The binder covers a patch of a PIN domain-containing protein from Micromonospora where helices flank a short loop. The loop presents an arginine and a leucine. Next to it, one helix offers a valine, histidines and several glutamates, while another adds leucine and basic side chains.

Target sequence: MTAEPQPPVRLILDRSALLGYAVLRTVHVGEPVHEVIEDGVRFGVPVVAAAEALNLATGKDLALLHRLLALPSCALLPERAQDLPELTFWQRRTRRFDLAAAAVAGLTHDAAVLTGEGPGYSDGIPLIHFPG

Starting minibinder, 74 residues: MKEIVEALYKIIRILYRAIRKLEEILEKYGGKLSPKEVEIIEFIIDELFSLIEAIYDKIEEVEEEEKEEEEEEQ

Folding the sequences together gives this model.
């Protein structure tokens, strides 16, 4: 049995980054996302962040989110049972499960979290901030 | 077709990069620019965003046409 090559996840998008992408006019989100796409690597999206963004977006923004999430460059990242201790820790620090999931994903993949809610993460993970 | 969509995504990246460069100019040199120069740069930024939006509309059209062709072949 041979393993298929998987491009690495180089960037994590949290809920704020997803919504910022969908409006198309947030260059600090658009540029890094499209850099990942052209470089042939992946951006990671925690499933809870995707679910929340899909519930908040409407109209053209919603259609754009579905397109973004369907790209081959998108890695939908489910919460894993083995991550329960880290999810619990980050839930306590962030008080938000979507931020906690993004923090755990960033640490798991050694990838920065692209976020407009940087203060919500406190310390301990690499962030790329955009004006939220 | 897939090749056209890939090319359009490359153009979107180029446009976002251009917008980023223009915003850097405003940030670094805005105090040295005349109000008219700032207005011209802001106009160009807005037009580049509008072009990105138009390209996404075209990508959506192409993908809808491909989906319809696949359904007709069934």

The binder's first helix lies along target residues V27 to E38, and its second runs past target L24 and R25 toward L64 and R67. All structures and effects described here come from computational predictions evaluated at the interface, not from measurements. Each candidate is built on, and compared with, the best design so far, called the current lead.

The first candidate, S50A, alters a second-helix serine that hydrogen-bonds to target R25. Computed binding goes down sharply, and the binder can no longer be placed with confidence. Alanine lacks only the hydroxyl, which suggests that this small polar group matters for holding the arginine.

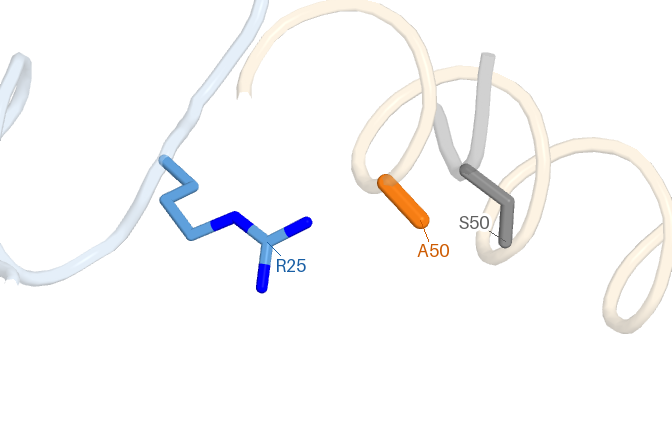
Binder edit S50A beside target R25, with the old side chain in gray, the new one in orange and target residues in blue. Only one of the repeated predictions is pictured each time, with dashes for its possible hydrogen bonds; some don't hold up in repeat predictions, and the text doesn't count them.

Next door, binder F49 rests against target R25 and V27. With F49M, the modelled interaction gets much weaker and no reliable arrangement emerges. Methionine is also hydrophobic, but its flexible chain may be a poor substitute for a flat ring against this loop.

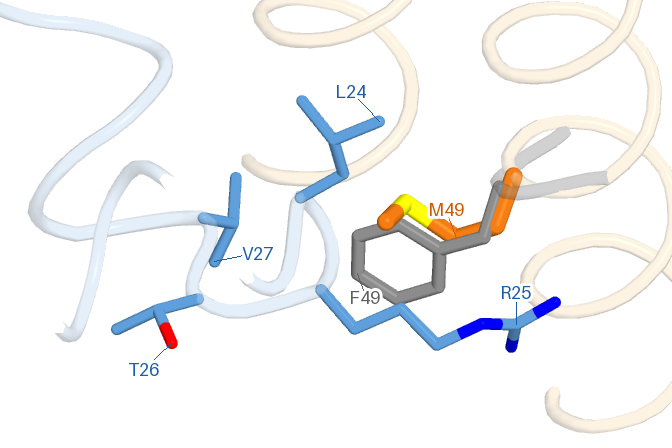
F49M, laid onto the earlier design's pose, near target L24, R25, T26 and V27.

E53R reverses the charge of a binder glutamate that touches target L24 and forms a salt bridge with R25. The candidate is inferior by the score, and its placement is uncertain. A positive charge probably sits badly where R25 previously had an acidic partner.

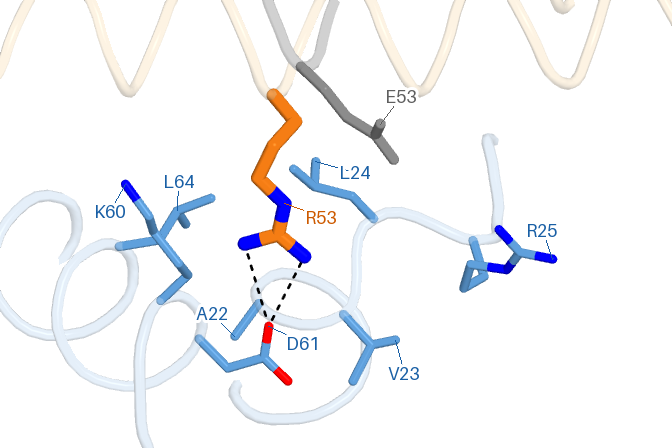
E53R with target L24, R25 and D61 among the surrounding residues.

The next candidate combines Y16W and E63Q. Binder Y16 hydrogen-bonds to the backbone of target L24 and lies against V27, G30, E31 and H34, while binder E63 pairs with target R67. Computed binding goes down, leaving no dependable model of the complex. Tryptophan is bulkier and lacks the hydroxyl, and glutamine lacks the charge, so either edit could be responsible.

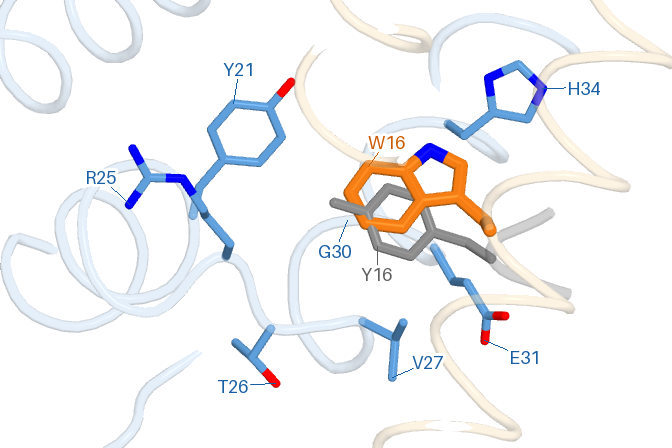
Y16W near target V27, G30, E31 and H34.

Y56I replaces a second-helix tyrosine that hydrogen-bonds to target Y21 and H34 and contacts L24, L64 and R67. The modelled interaction gets weaker, with the binder's position unresolved. A branched aliphatic side chain may fit this site less well than a flat, partly polar ring.

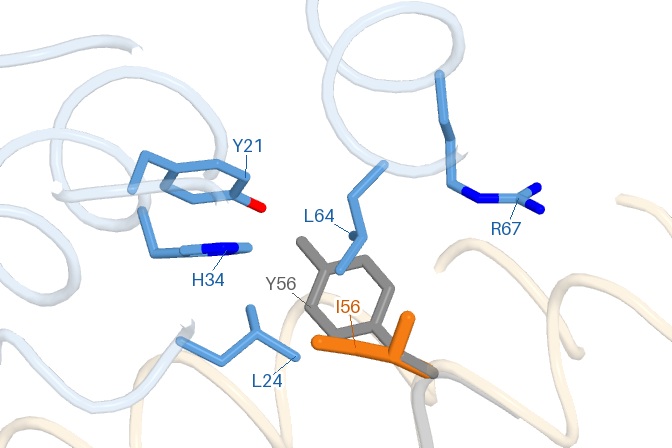
Y56I, overlaid on the earlier design's pose, among target Y21, L24, H34, L64 and R67.

In the first helix, R20K changes an arginine that touches target V27 and H28 and makes a salt bridge with E31. Computed binding is essentially unchanged. Lysine keeps the contact and salt bridge with E31 but gives up V27 and H28, so the charge pair appears to be the useful part.

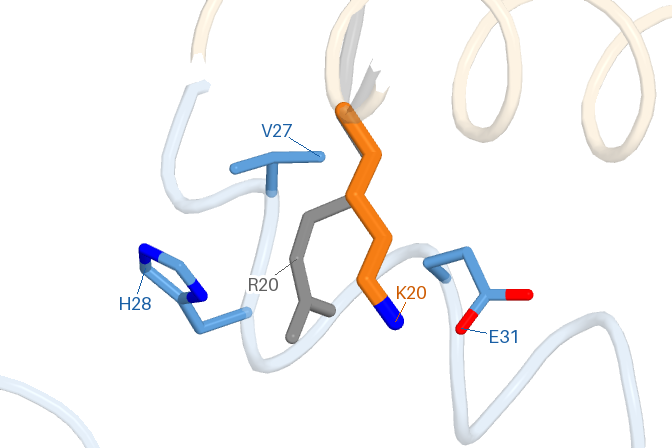
R20K beside target V27, H28 and E31.

Binder D57 has no persistent contact with the target at this stage. The candidate D57Y proves inferior by the score and yields no trustworthy pose. Existing contacts do not explain this, although the edit does exchange a small acid for a large ring near the target's positive K60.

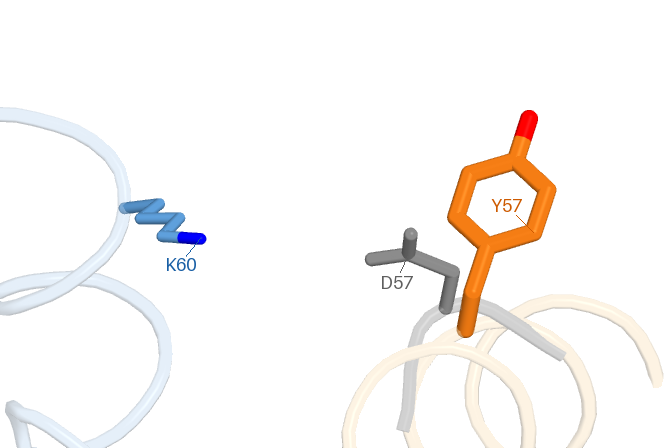
D57Y next to target K60.

R13A shortens a first-helix arginine that lies against target H34, E35 and E38 and forms salt bridges with both glutamates. Computed binding goes up substantially, and this candidate becomes the current lead. Alanine still touches H34 and E38, and binder R17, one helical turn away, now pairs with E38. The small side chain may let the helix seat better while its neighbor supplies the charge. A residue can make salt bridges and still be a poor fit.

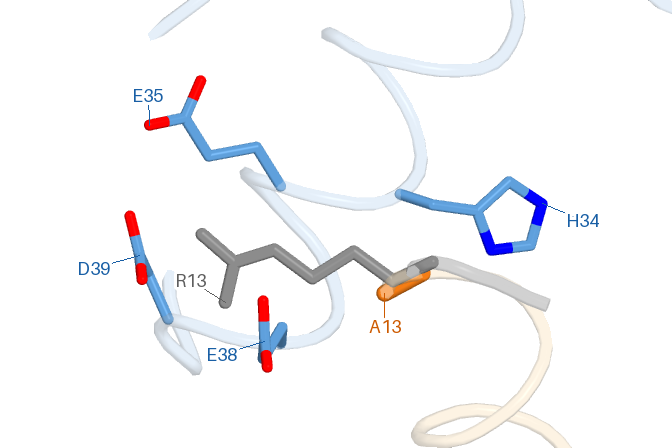
R13A facing target H34, E35, E38 and D39.

Y56H edits the tyrosine that, in the current lead, hydrogen-bonds to target Y21 and touches L24, L64 and R67. The modelled interaction gets stronger, and the edit is carried forward. Histidine keeps only the contacts with the leucines, so the bond to Y21 is evidently dispensable. Taken with the isoleucine result, this suggests that the site suits a flat ring, preferably a compact one.

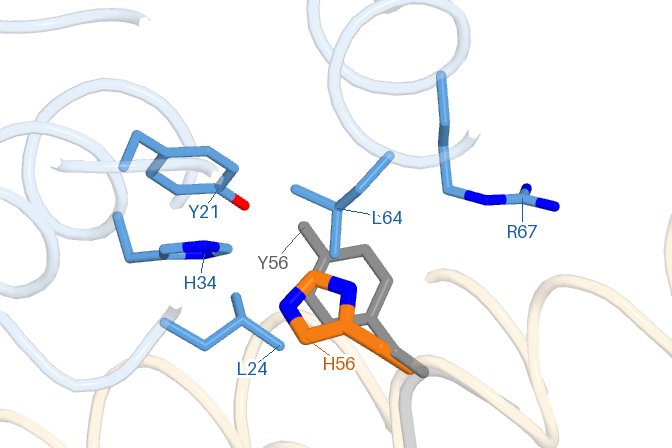
Y56H among target Y21, L24, H34, L64 and R67.

R20K now appears together with E23D. Binder R20 contacts target V27 and pairs with E31, whereas binder E23 only grazes V27 and H28. The candidate is superior by the score, and both edits enter the current lead. K20 lies against E31 and keeps the salt bridge, while D23 just brushes H28. These contacts offer no clear explanation. R20K alone was neutral in an earlier background, but E23D is not tested alone, so the gain belongs to the pair.

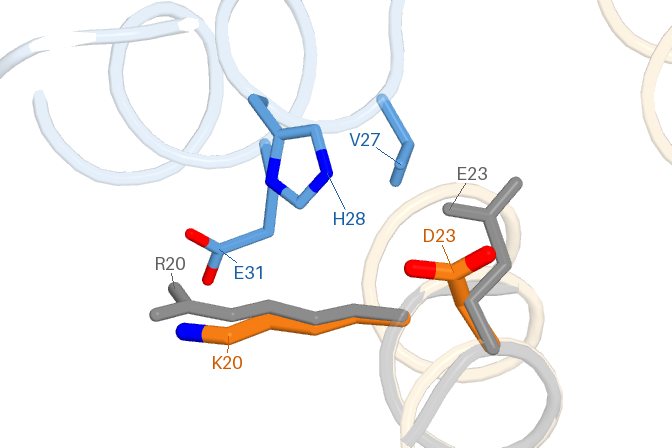
R20K and E23D near target V27, H28 and E31.

Y9R replaces a first-helix tyrosine that leans on target H34 and L71. Computed binding drops steeply, and the prediction settles on no convincing pose. The ring probably covers these side chains in a way that a flexible, charged arginine cannot, and target R67 nearby may repel the new charge.

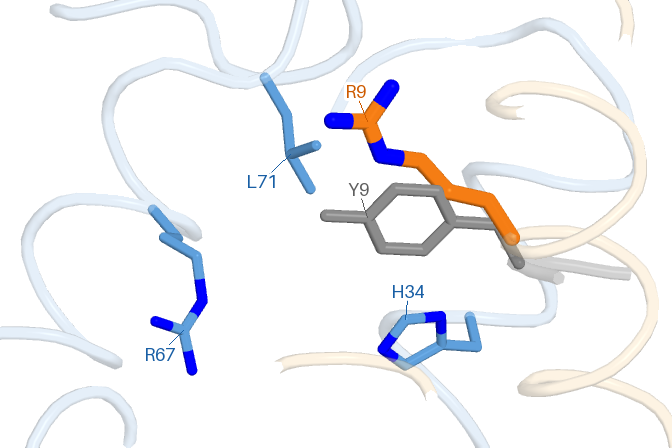
Y9R near target H34, R67 and L71.

E63D shortens the binder acid that pairs with target R67. The modelled interaction holds steady, and the current lead stays. Aspartate makes the same salt bridge, presumably because the long arginine can adjust to either partner.

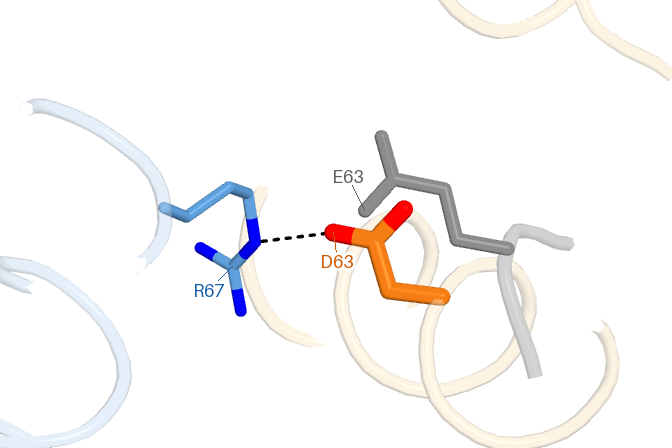
E63D opposite target R67.

Farther along the second helix, K67A removes a binder lysine that has no lasting contact with the target. By the score, the candidate is about level with the current lead and does not replace it. Alanine makes no regular contact either, as expected for a position outside the interface.

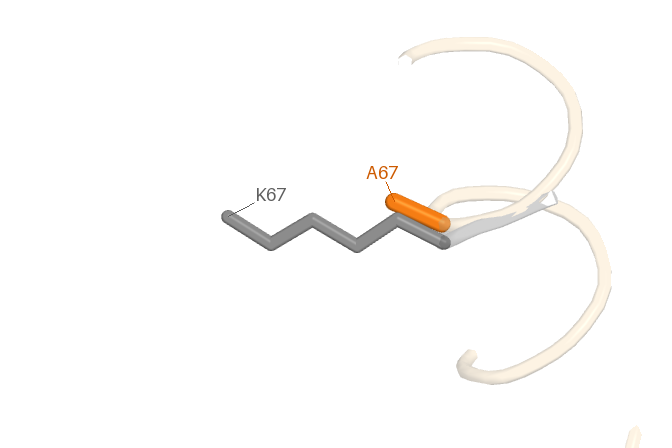
K67A, with no target residue close enough to draw.

E66V and E73A together remove acids from the binder's tail, neither of which engages the target consistently. Computed binding is much the same, and the edits are not kept. The new side chains also stay clear of the target. Elsewhere, binder F49 loses a contact with target L24 at no apparent cost.

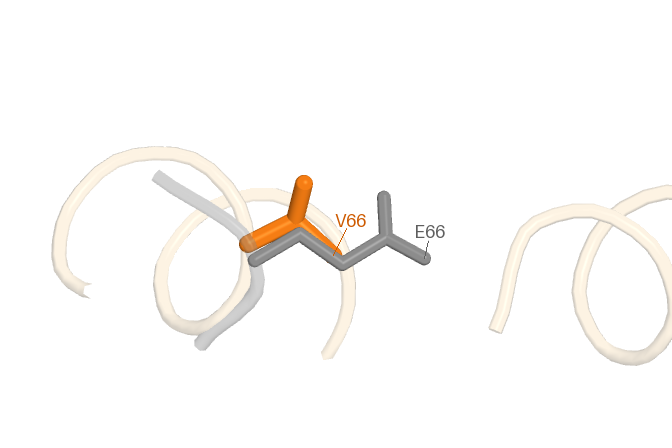
E66V, with no target residue within drawing range.

G31D puts an acid in place of a binder glycine at the end of the first helix, which has no stable target contact. The modelled interaction neither strengthens nor weakens appreciably, so the current lead remains. The aspartate finds no steady partner and is probably too remote to matter.

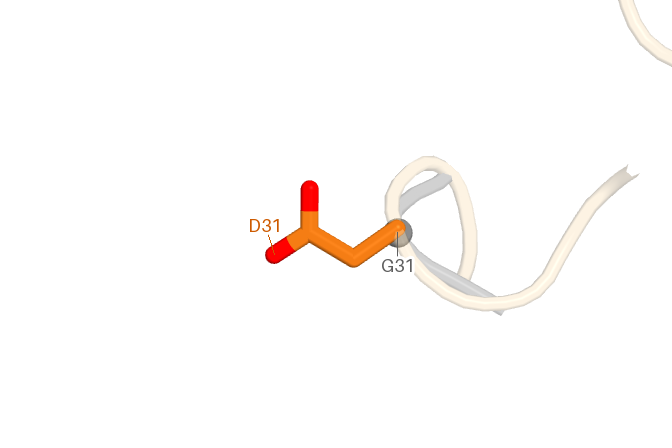
G31D, with no target residue nearby to show.

E53R is now applied to the current lead, where the binder glutamate still touches target L24 and pairs with R25. Computed binding goes down. The arginine keeps the L24 contact, hydrogen-bonds to the backbone of target A22 and forms a salt bridge with target D61. Binder D23 and F49 gain contacts with V27 and T26, respectively, but A13 leaves H34 and E38, and Y16 loses its bond to the L24 backbone. The new partners apparently cannot repay the lost R25 pairing and the disturbance to the first helix.

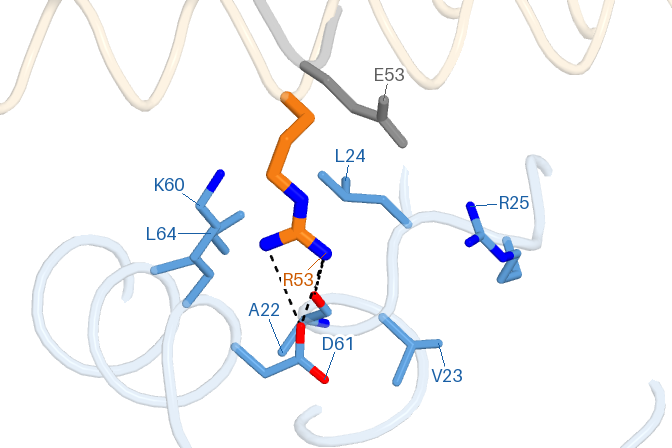
E53R amid target A22, L24, R25 and D61.

A13M lengthens the binder alanine that sits against target H34 and E38. This candidate is inferior by the score. Methionine reaches E31, H34 and E35, but the salt bridge between binder R17 and target E38 disappears. That bridge was also absent with arginine at position 13, which supports the inference that long side chains here obstruct a better arrangement.

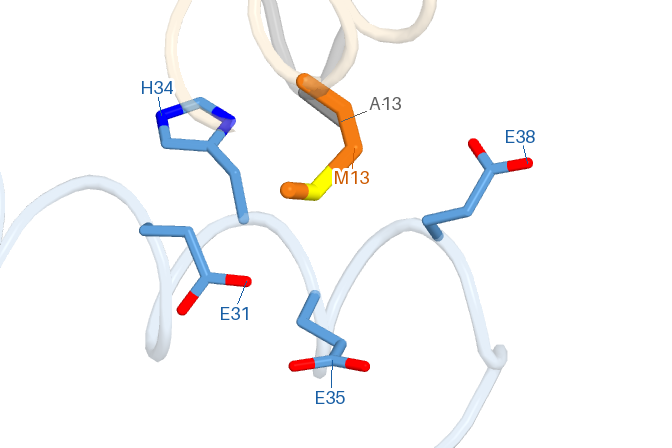
A13M against target E31, H34, E35 and E38.

Another candidate joins I19A with E53R. Binder I19 rests on target V27, and binder E53 contacts L24 and pairs with R25. The modelled interaction gets weaker. A19 scarcely reaches V27, while R53 stays against L24 and again pairs with D61. Binder D23 and F49 again pick up V27 and T26, but A13 loses H34, and Y16 loses both V27 and its backbone hydrogen bond. Since E53R is unfavorable alone, the cost of I19A cannot be established.

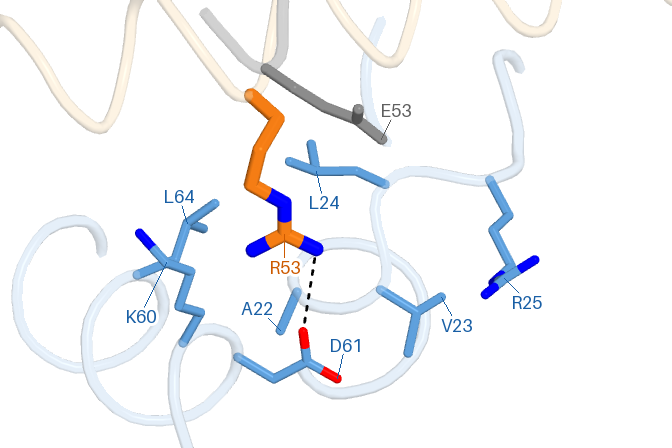
E53R, from the candidate that also carries I19A, near target A22, L24, R25 and D61.

Y16L replaces the binder tyrosine that bonds to the backbone of target L24 and spans V27, G30, E31 and H34. Computed binding goes far down, and no well-defined complex is predicted. Leucine has neither the broad ring nor the hydroxyl, and the site probably uses both. The earlier tryptophan result agrees, though it came with a second edit.

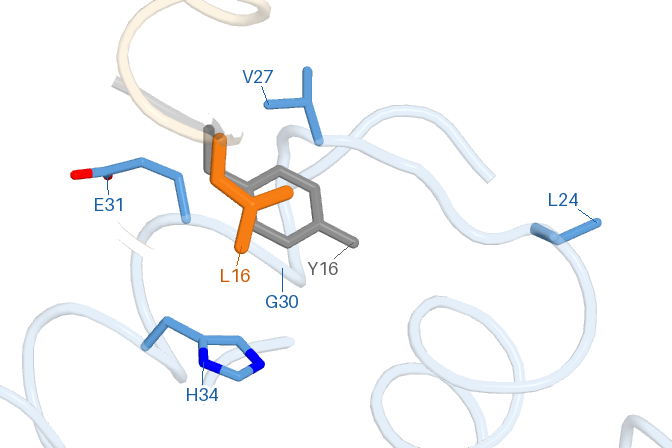
Y16L among target L24, V27, G30, E31 and H34.

The best design overall carries R13A, R20K, E23D and Y56H. It is far superior to the start by the score, and its interface is predicted with confidence.

Final sequence: MKEIVEALYKIIAILYRAIKKLDEILEKYGGKLSPKEVEIIEFIIDELFSLIEAIHDKIEEVEEEEKEEEEEEQ

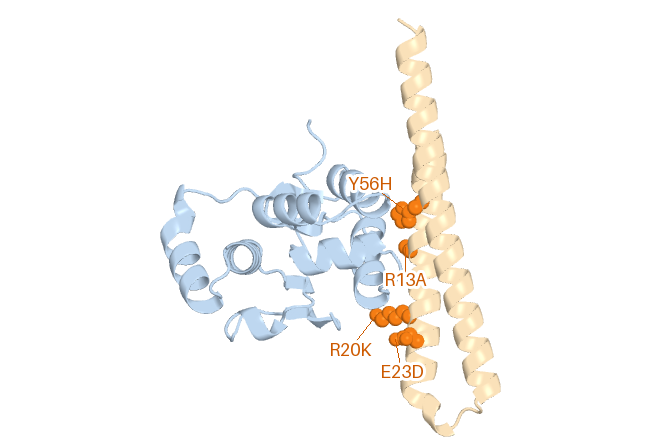
The final complex, with the target in pale blue, the binder in pale orange and side chains that differ from the start as orange spheres.

Against this target, the predictions favor a binder that surrounds R25 with complementary groups: acids at binder positions 46 and 53, a serine hydroxyl at 50 and a phenylalanine ring at 49. On the first helix they favor tyrosines at 9 and 16, flanking target H34, with Y16 also reaching the L24 backbone. Position 13 does best with a small side chain, leaving binder R17 to pair with target E38. Either lysine or arginine at 20 serves target E31, and the best design combines lysine there with aspartate at 23. Binder I12 and I19 cover target H34 and V27, although neither is tested alone, nor is D46.

On the second helix, the predictions also favor a compact ring at 56 against target L24 and L64. In the final model, binder D57 pairs with target K60, and binder E60 and E63 pair with target R67, with either acid acceptable at 63. They disfavor long side chains at 13, a positive charge at 53, tyrosine at 57, loss of the hydroxyl at 50, and non-aromatic replacements at 9, 16, 49 and 56. The edits tried away from the interface, at binder positions 31, 66, 67 and 73, make little predicted difference.